# Nanobody mutations against immunity protein 7

The target is immunity protein 7 of a polymorphic toxin system from Thermomonosporaceae.

Target sequence: MAEWALRAETAAGRSYDAPNEALLLRLLGELGPGNQFLVVDRLDAPNDQHYMQIYRELDGTYTIEYRTGAADQHFETGAADLRQTFTVLTGWATGSPDWREGHDWRQWPVP

Starting nanobody, numbered sequentially along the chain: QVQLVESGGGLVQPGRSLRLSCAASGYTVSNYWNAWYRQAPGKQRELVASIDSWGITNYADSVKGRFTISRDNGKNTVYLQMNSLKPEDTAVYYCNVFSKRYWGQGTQVTVSS

All structures and binding outcomes here are computational predictions, untested by experiment.

## Trial 1: Asp52Ile

Asp52Ile, in the binder's CDR2, is strongly disfavored by the calculation. Asp52 hydrogen-bonds to the backbone of target Gly34 and rests against Gln36. Isoleucine's side chain cannot make that bond, which may explain why the variant finds no reliable binding position. The starting design remains the incumbent.

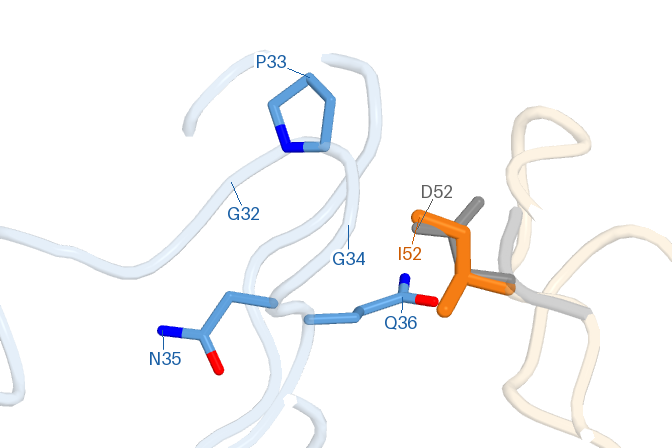
Asp52Ile overlaid on the earlier pose near target Gly34 and Gln36, with the old side chain gray, the new one orange and target residues blue. These views use one predicted model apiece and draw its polar contacts as dashes; a bond that most other predictions lack is treated as absent in the text.

## Trial 2: Phe98Asn

Phe98Asn, in CDR3, is predicted to bind better and becomes the incumbent. Phenylalanine lies against target Tyr55, Glu65 and Trp108. Asparagine keeps only Tyr55 of these, but hydrogen-bonds to it and adds a backbone hydrogen bond with Gln53. Polar pairing seems to outweigh the lost packing, even though binder Tyr32 also loosens from target Tyr55, and binder Trp54 from Glu57.

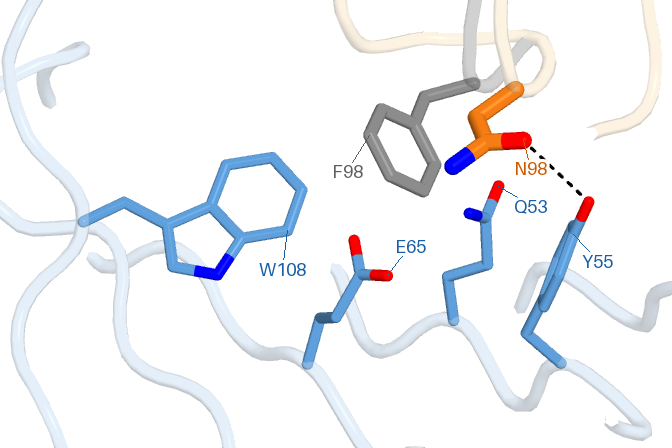
Phe98Asn with target Gln53, Tyr55, Glu65 and Trp108.

## Trial 3: Ser53Thr

With Ser53Thr in CDR2, predicted binding is essentially unchanged, so the incumbent stays. Both residues hydrogen-bond to target Gln36, including through the backbone, while packing shifts from Leu58 to Gln36. Keeping a hydroxyl on a short side chain probably makes the extra methyl tolerable.

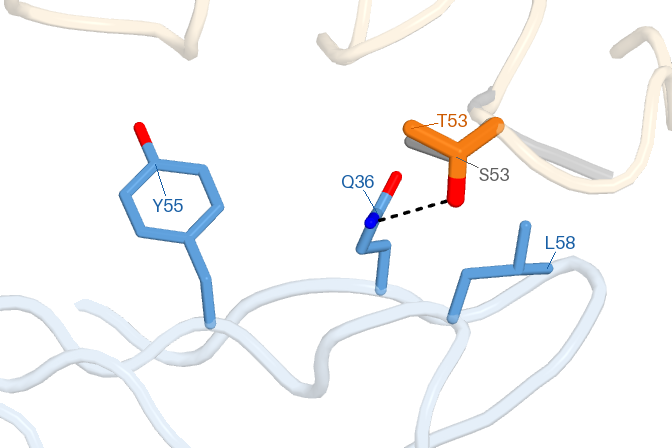
Ser53Thr with target Gln36, Tyr55 and Leu58.

## Trial 4: Lys100Arg

The calculation has no clear preference for or against Lys100Arg in CDR3, and lysine is retained. Arginine preserves the salt bridge to target Asp41 and the contact with Tyr51, trades Val39 for Gln53, and forms another salt bridge with Glu9. Either positive side chain appears to serve, and the added charge pair brings no evident gain.

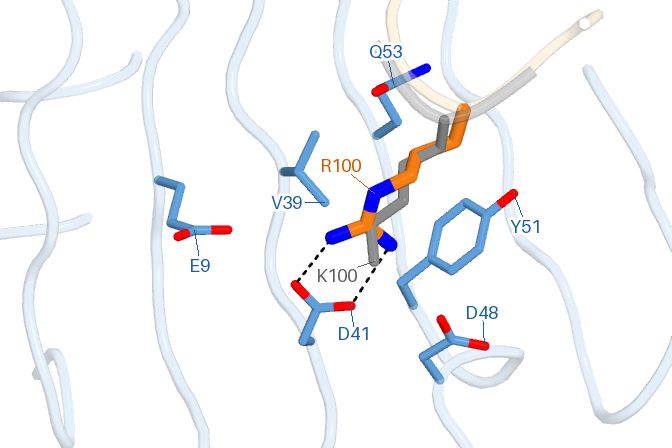
Lys100Arg with target Glu9, Val39, Asp41, Tyr51 and Gln53.

## Trial 5: Arg101Ile

Arg101Ile, in CDR3, is predicted to destabilize the complex and is dropped. The incumbent's arginine lies against target Trp108, whereas isoleucine meets His74 instead. Binder Asn98 loses its backbone bond with Gln53 but gains a hydrogen bond to Glu65, and binder Tyr32 and Trp33 settle against Tyr55. A branched, nonpolar side chain may be a poor substitute for arginine's flat, polar end.

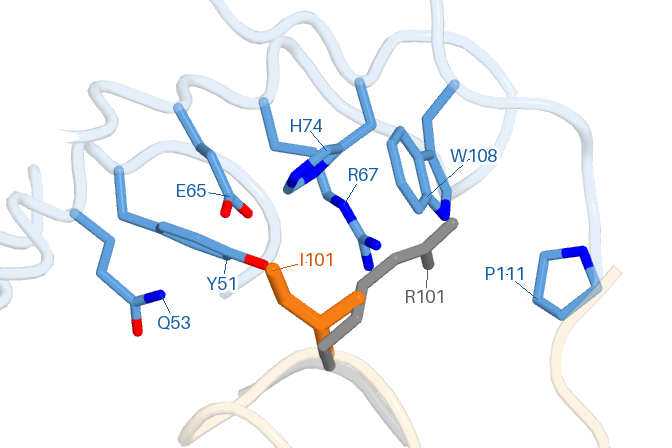
Arg101Ile with target Gln53, Glu65, His74 and Trp108.

## Trial 6: Trp54Asn

The calculation strongly disfavors Trp54Asn in CDR2, leaving the incumbent in place. Tryptophan spans target Gly32, Pro33, Gln36, Arg56 and Leu58. With asparagine, no dependable pose emerges, plausibly because a small amide cannot cover the surface that the indole ring does.

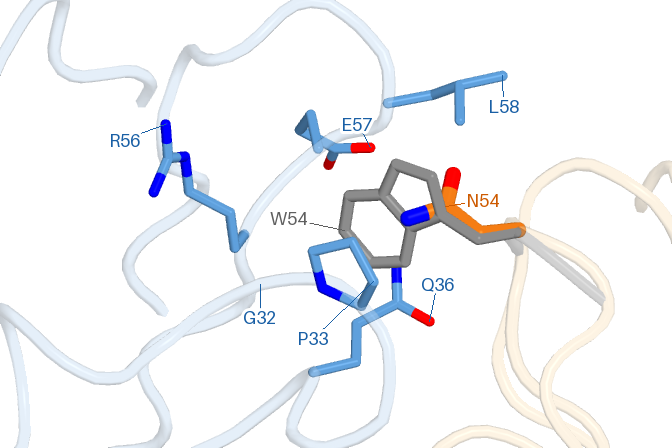
Trp54Asn overlaid on the earlier pose, with target Gly32, Pro33, Gln36, Arg56 and Leu58.

## Trial 7: Ser53Asn

Ser53Asn is predicted to bind worse, so serine stays. Asparagine keeps the backbone bond with target Gln36 and the contact with Leu58, but serine's other hydrogen bond to Gln36 gives way to one with Tyr55. Binder Trp33 also comes to rest against Gln36. These additions apparently do not compensate for losing the compact hydroxyl.

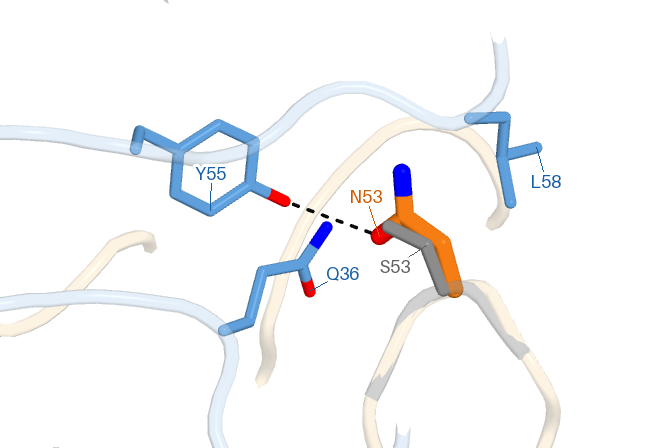
Ser53Asn with target Gln36, Tyr55 and Leu58.

## Trial 8: Trp54Phe

Trp54Phe is predicted to destabilize the complex severely and is not kept. Phenylalanine still touches target Pro33, Gln36 and Leu58, but no longer reaches Gly32 or Arg56. Taken with the asparagine result, this suggests that the site needs the full breadth of the indole, and that aromatic character alone is insufficient.

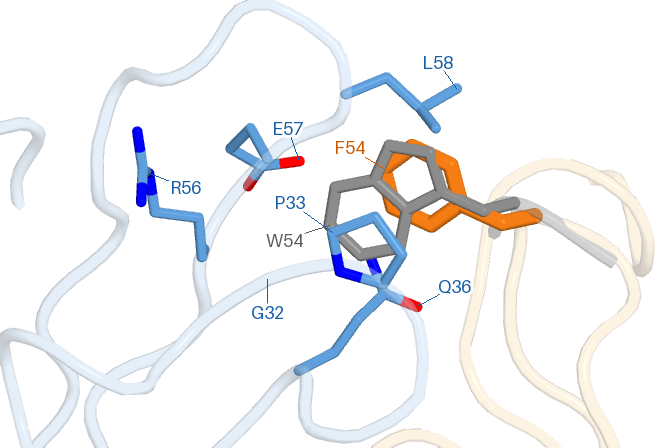
Trp54Phe with target Gly32, Pro33, Gln36, Arg56 and Leu58.

## Trial 9: Tyr32Lys

Tyr32Lys, in CDR1, leaves predicted binding about level, and the incumbent stands. Tyrosine only grazes target Gln36 and Tyr55, while lysine forms a salt bridge with Glu57. Binder Trp33 gains contact with Tyr55, but binder Asn98 loses its backbone bond with Gln53, so gains and losses may cancel.

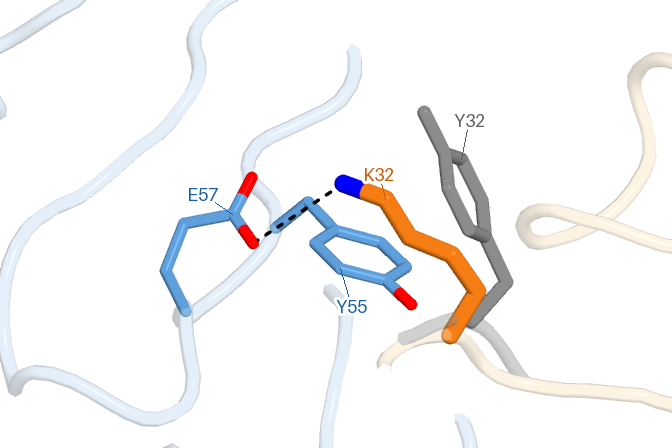
Tyr32Lys with target Tyr55 and Glu57.

## Trial 10: Asn58Tyr

Asn58Tyr, in CDR2, makes little difference to the prediction and is not carried forward. Asparagine just brushes target Gly34, and tyrosine has no consistent partner on the target. In this design the position seems too peripheral for a larger ring to matter.

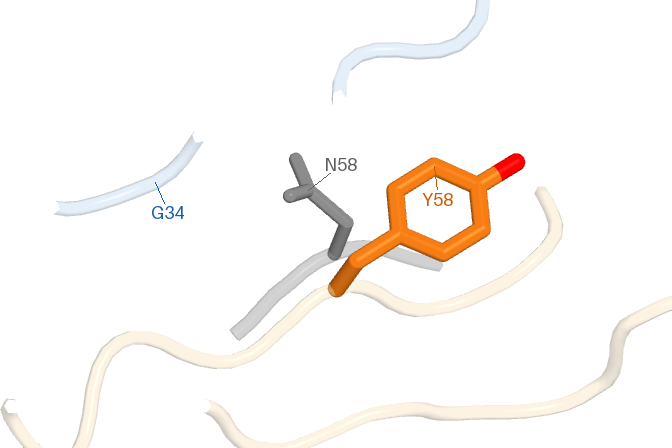
Asn58Tyr with target Gly34.

## Trial 11: Asp52Tyr

Asp52Tyr is predicted to bind far worse, and aspartate is retained. As with isoleucine, the model cannot place the variant reliably. Tyrosine can form hydrogen bonds, but its hydroxyl sits beyond a bulky ring, probably too far out to replace aspartate's bond to the target's Gly34 backbone beside Gln36.

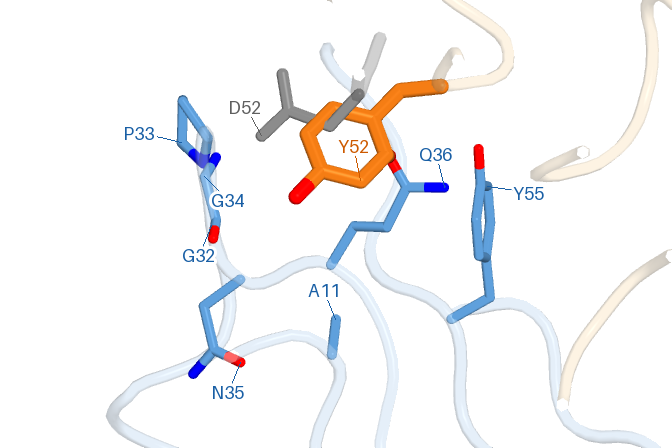
Asp52Tyr with the target stretch from Gly32 to Gln36, plus Ala11 and Tyr55.

## Trial 12: Arg101Phe

The calculation disfavors Arg101Phe, so the incumbent is unchanged. Phenylalanine keeps arginine's contact with target Trp108 and adds His74. Binder Tyr32 regains Tyr55, and binder Asn98 exchanges its backbone bond with Gln53 for a different hydrogen bond to that residue. Packing on Trp108 is apparently not enough, and the shortfall shared with isoleucine may be a lack of polarity.

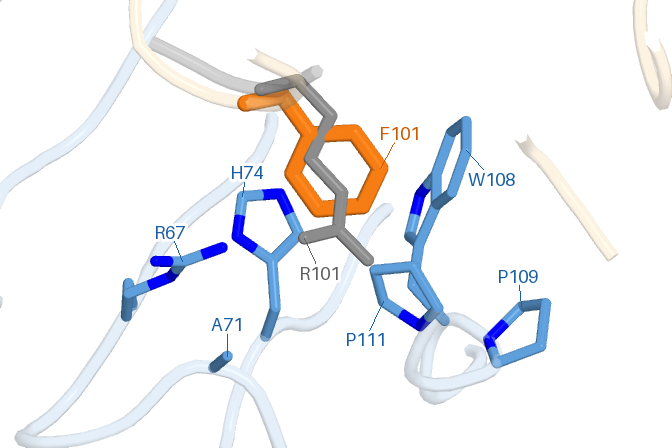
Arg101Phe with target Arg67, His74 and Trp108.

## Trial 13: Asp52Thr

A large loss of stability is predicted for Asp52Thr, which is discarded. Although threonine is small and polar, it too yields no trustworthy pose. All the replacements tried here remove the carboxylate, suggesting that its reach and hydrogen-bonding geometry are what suit the target's Gly34 backbone and nearby Gln36.

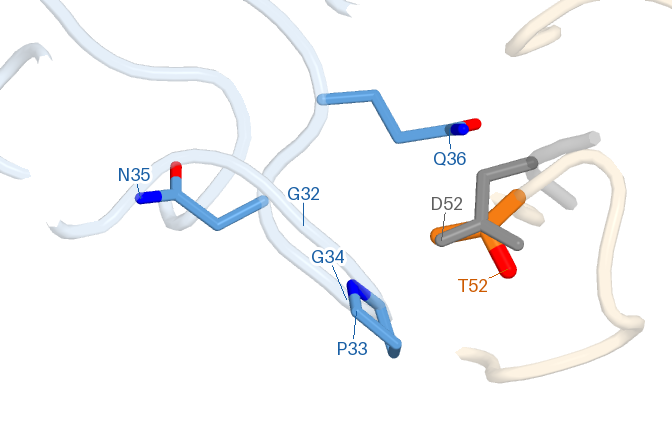
Asp52Thr with target Gly32, Pro33, Gly34, Asn35 and Gln36.

## Trial 14: Ser53Met

Ser53Met is heavily disfavored by the calculation and is set aside. Methionine lies along target Gln36, Glu57 and Leu58, and binder Trp33 picks up Gln36 and Tyr55, but position 53 loses its hydrogen bonds to Gln36. Across serine, threonine, asparagine and methionine, the outcome appears to follow how well that bonding survives.

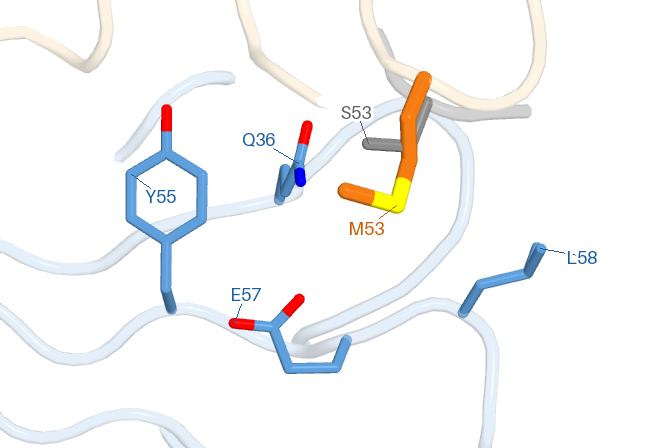
Ser53Met with target Gln36, Tyr55, Glu57 and Leu58.

## Trial 15: Arg101Pro

Much worse binding is predicted for Arg101Pro, and the incumbent holds. Proline gives up target Trp108 and touches Arg67 instead. Besides lacking a polar side chain, it restricts the backbone and removes an amide hydrogen, which could explain why it fares worse than isoleucine or phenylalanine.

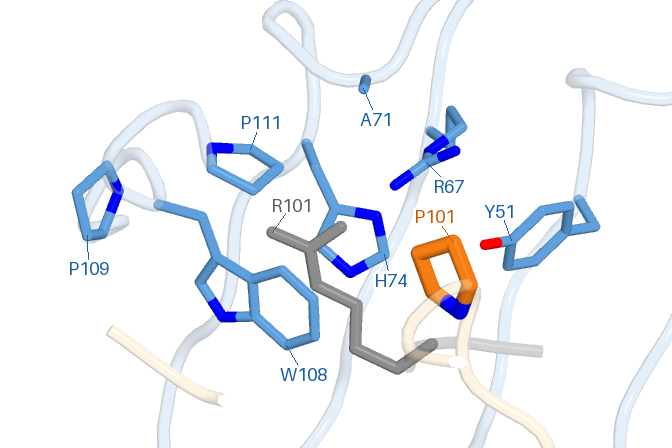
Arg101Pro with target Arg67, His74 and Trp108.

## Trial 16: Arg101His

Arg101His is predicted to stabilize the complex and becomes the incumbent. Histidine keeps the contact with target Trp108 and also lies against Glu65 and hydrogen-bonds to it, a partner arginine does not engage in the Asn98 design. Elsewhere, binder Trp33 gains Gln36, Trp54 regains Glu57, and Asn58 bonds to the Gly34 backbone. A flat, polar ring seems to supply both packing and hydrogen bonding, which none of the nonpolar replacements can.

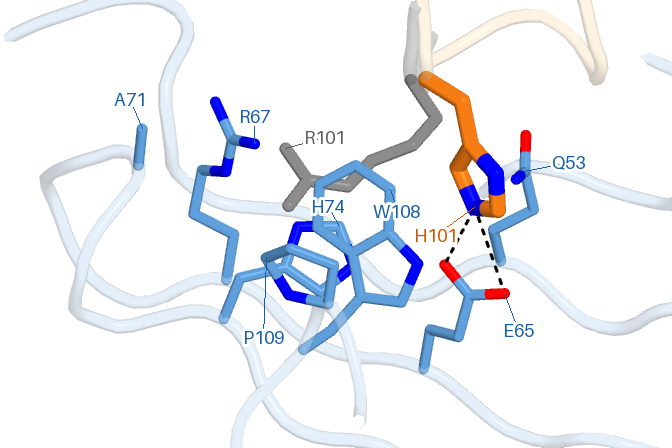
Arg101His with target Gln53, Glu65, His74 and Trp108.

## The resulting design

The best design overall carries Phe98Asn and Arg101His. It is predicted to bind far better than the starting nanobody, though confidence in its modelled interface is only moderate.

Final sequence: QVQLVESGGGLVQPGRSLRLSCAASGYTVSNYWNAWYRQAPGKQRELVASIDSWGITNYADSVKGRFTISRDNGKNTVYLQMNSLKPEDTAVYYCNVNSKHYWGQGTQVTVSS

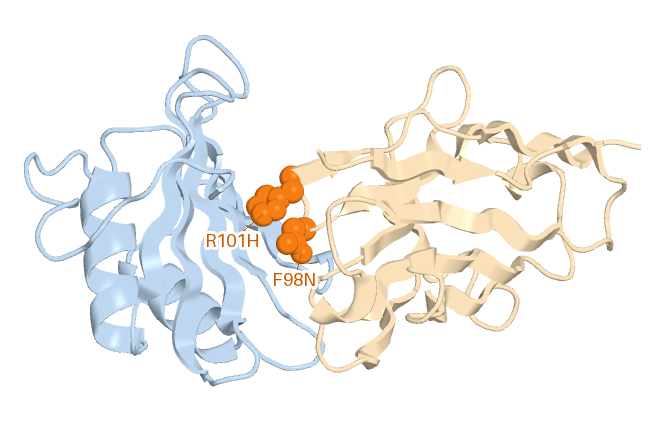
The whole final complex, with the target pale blue, the binder pale orange and the mutated side chains as orange spheres.

## What the target wants from a binder

Against the target's Gly32 to Gln36 loop and nearby Leu58, the predictions favor a closely specified CDR2: aspartate at 52 for the Gly34 backbone, serine or threonine at 53 for Gln36, and tryptophan at 54 for broad coverage. They disfavor losing that carboxylate, lengthening residue 53 or shrinking residue 54.

Along the target's strands, they favor a polar CDR3: asparagine at 98 for Gln53 and Tyr55, lysine or arginine at 100 for Asp41, and histidine at 101 for Glu65 and Trp108. Nonpolar residues at 101, especially proline, are best avoided.

Binder positions 32 and 58 each tolerate the one substitution tried, without predicted benefit. Binder Trp33, Ile56, Ser99 and Tyr102 also touch the target, but they are never mutated, so their preferences remain unknown.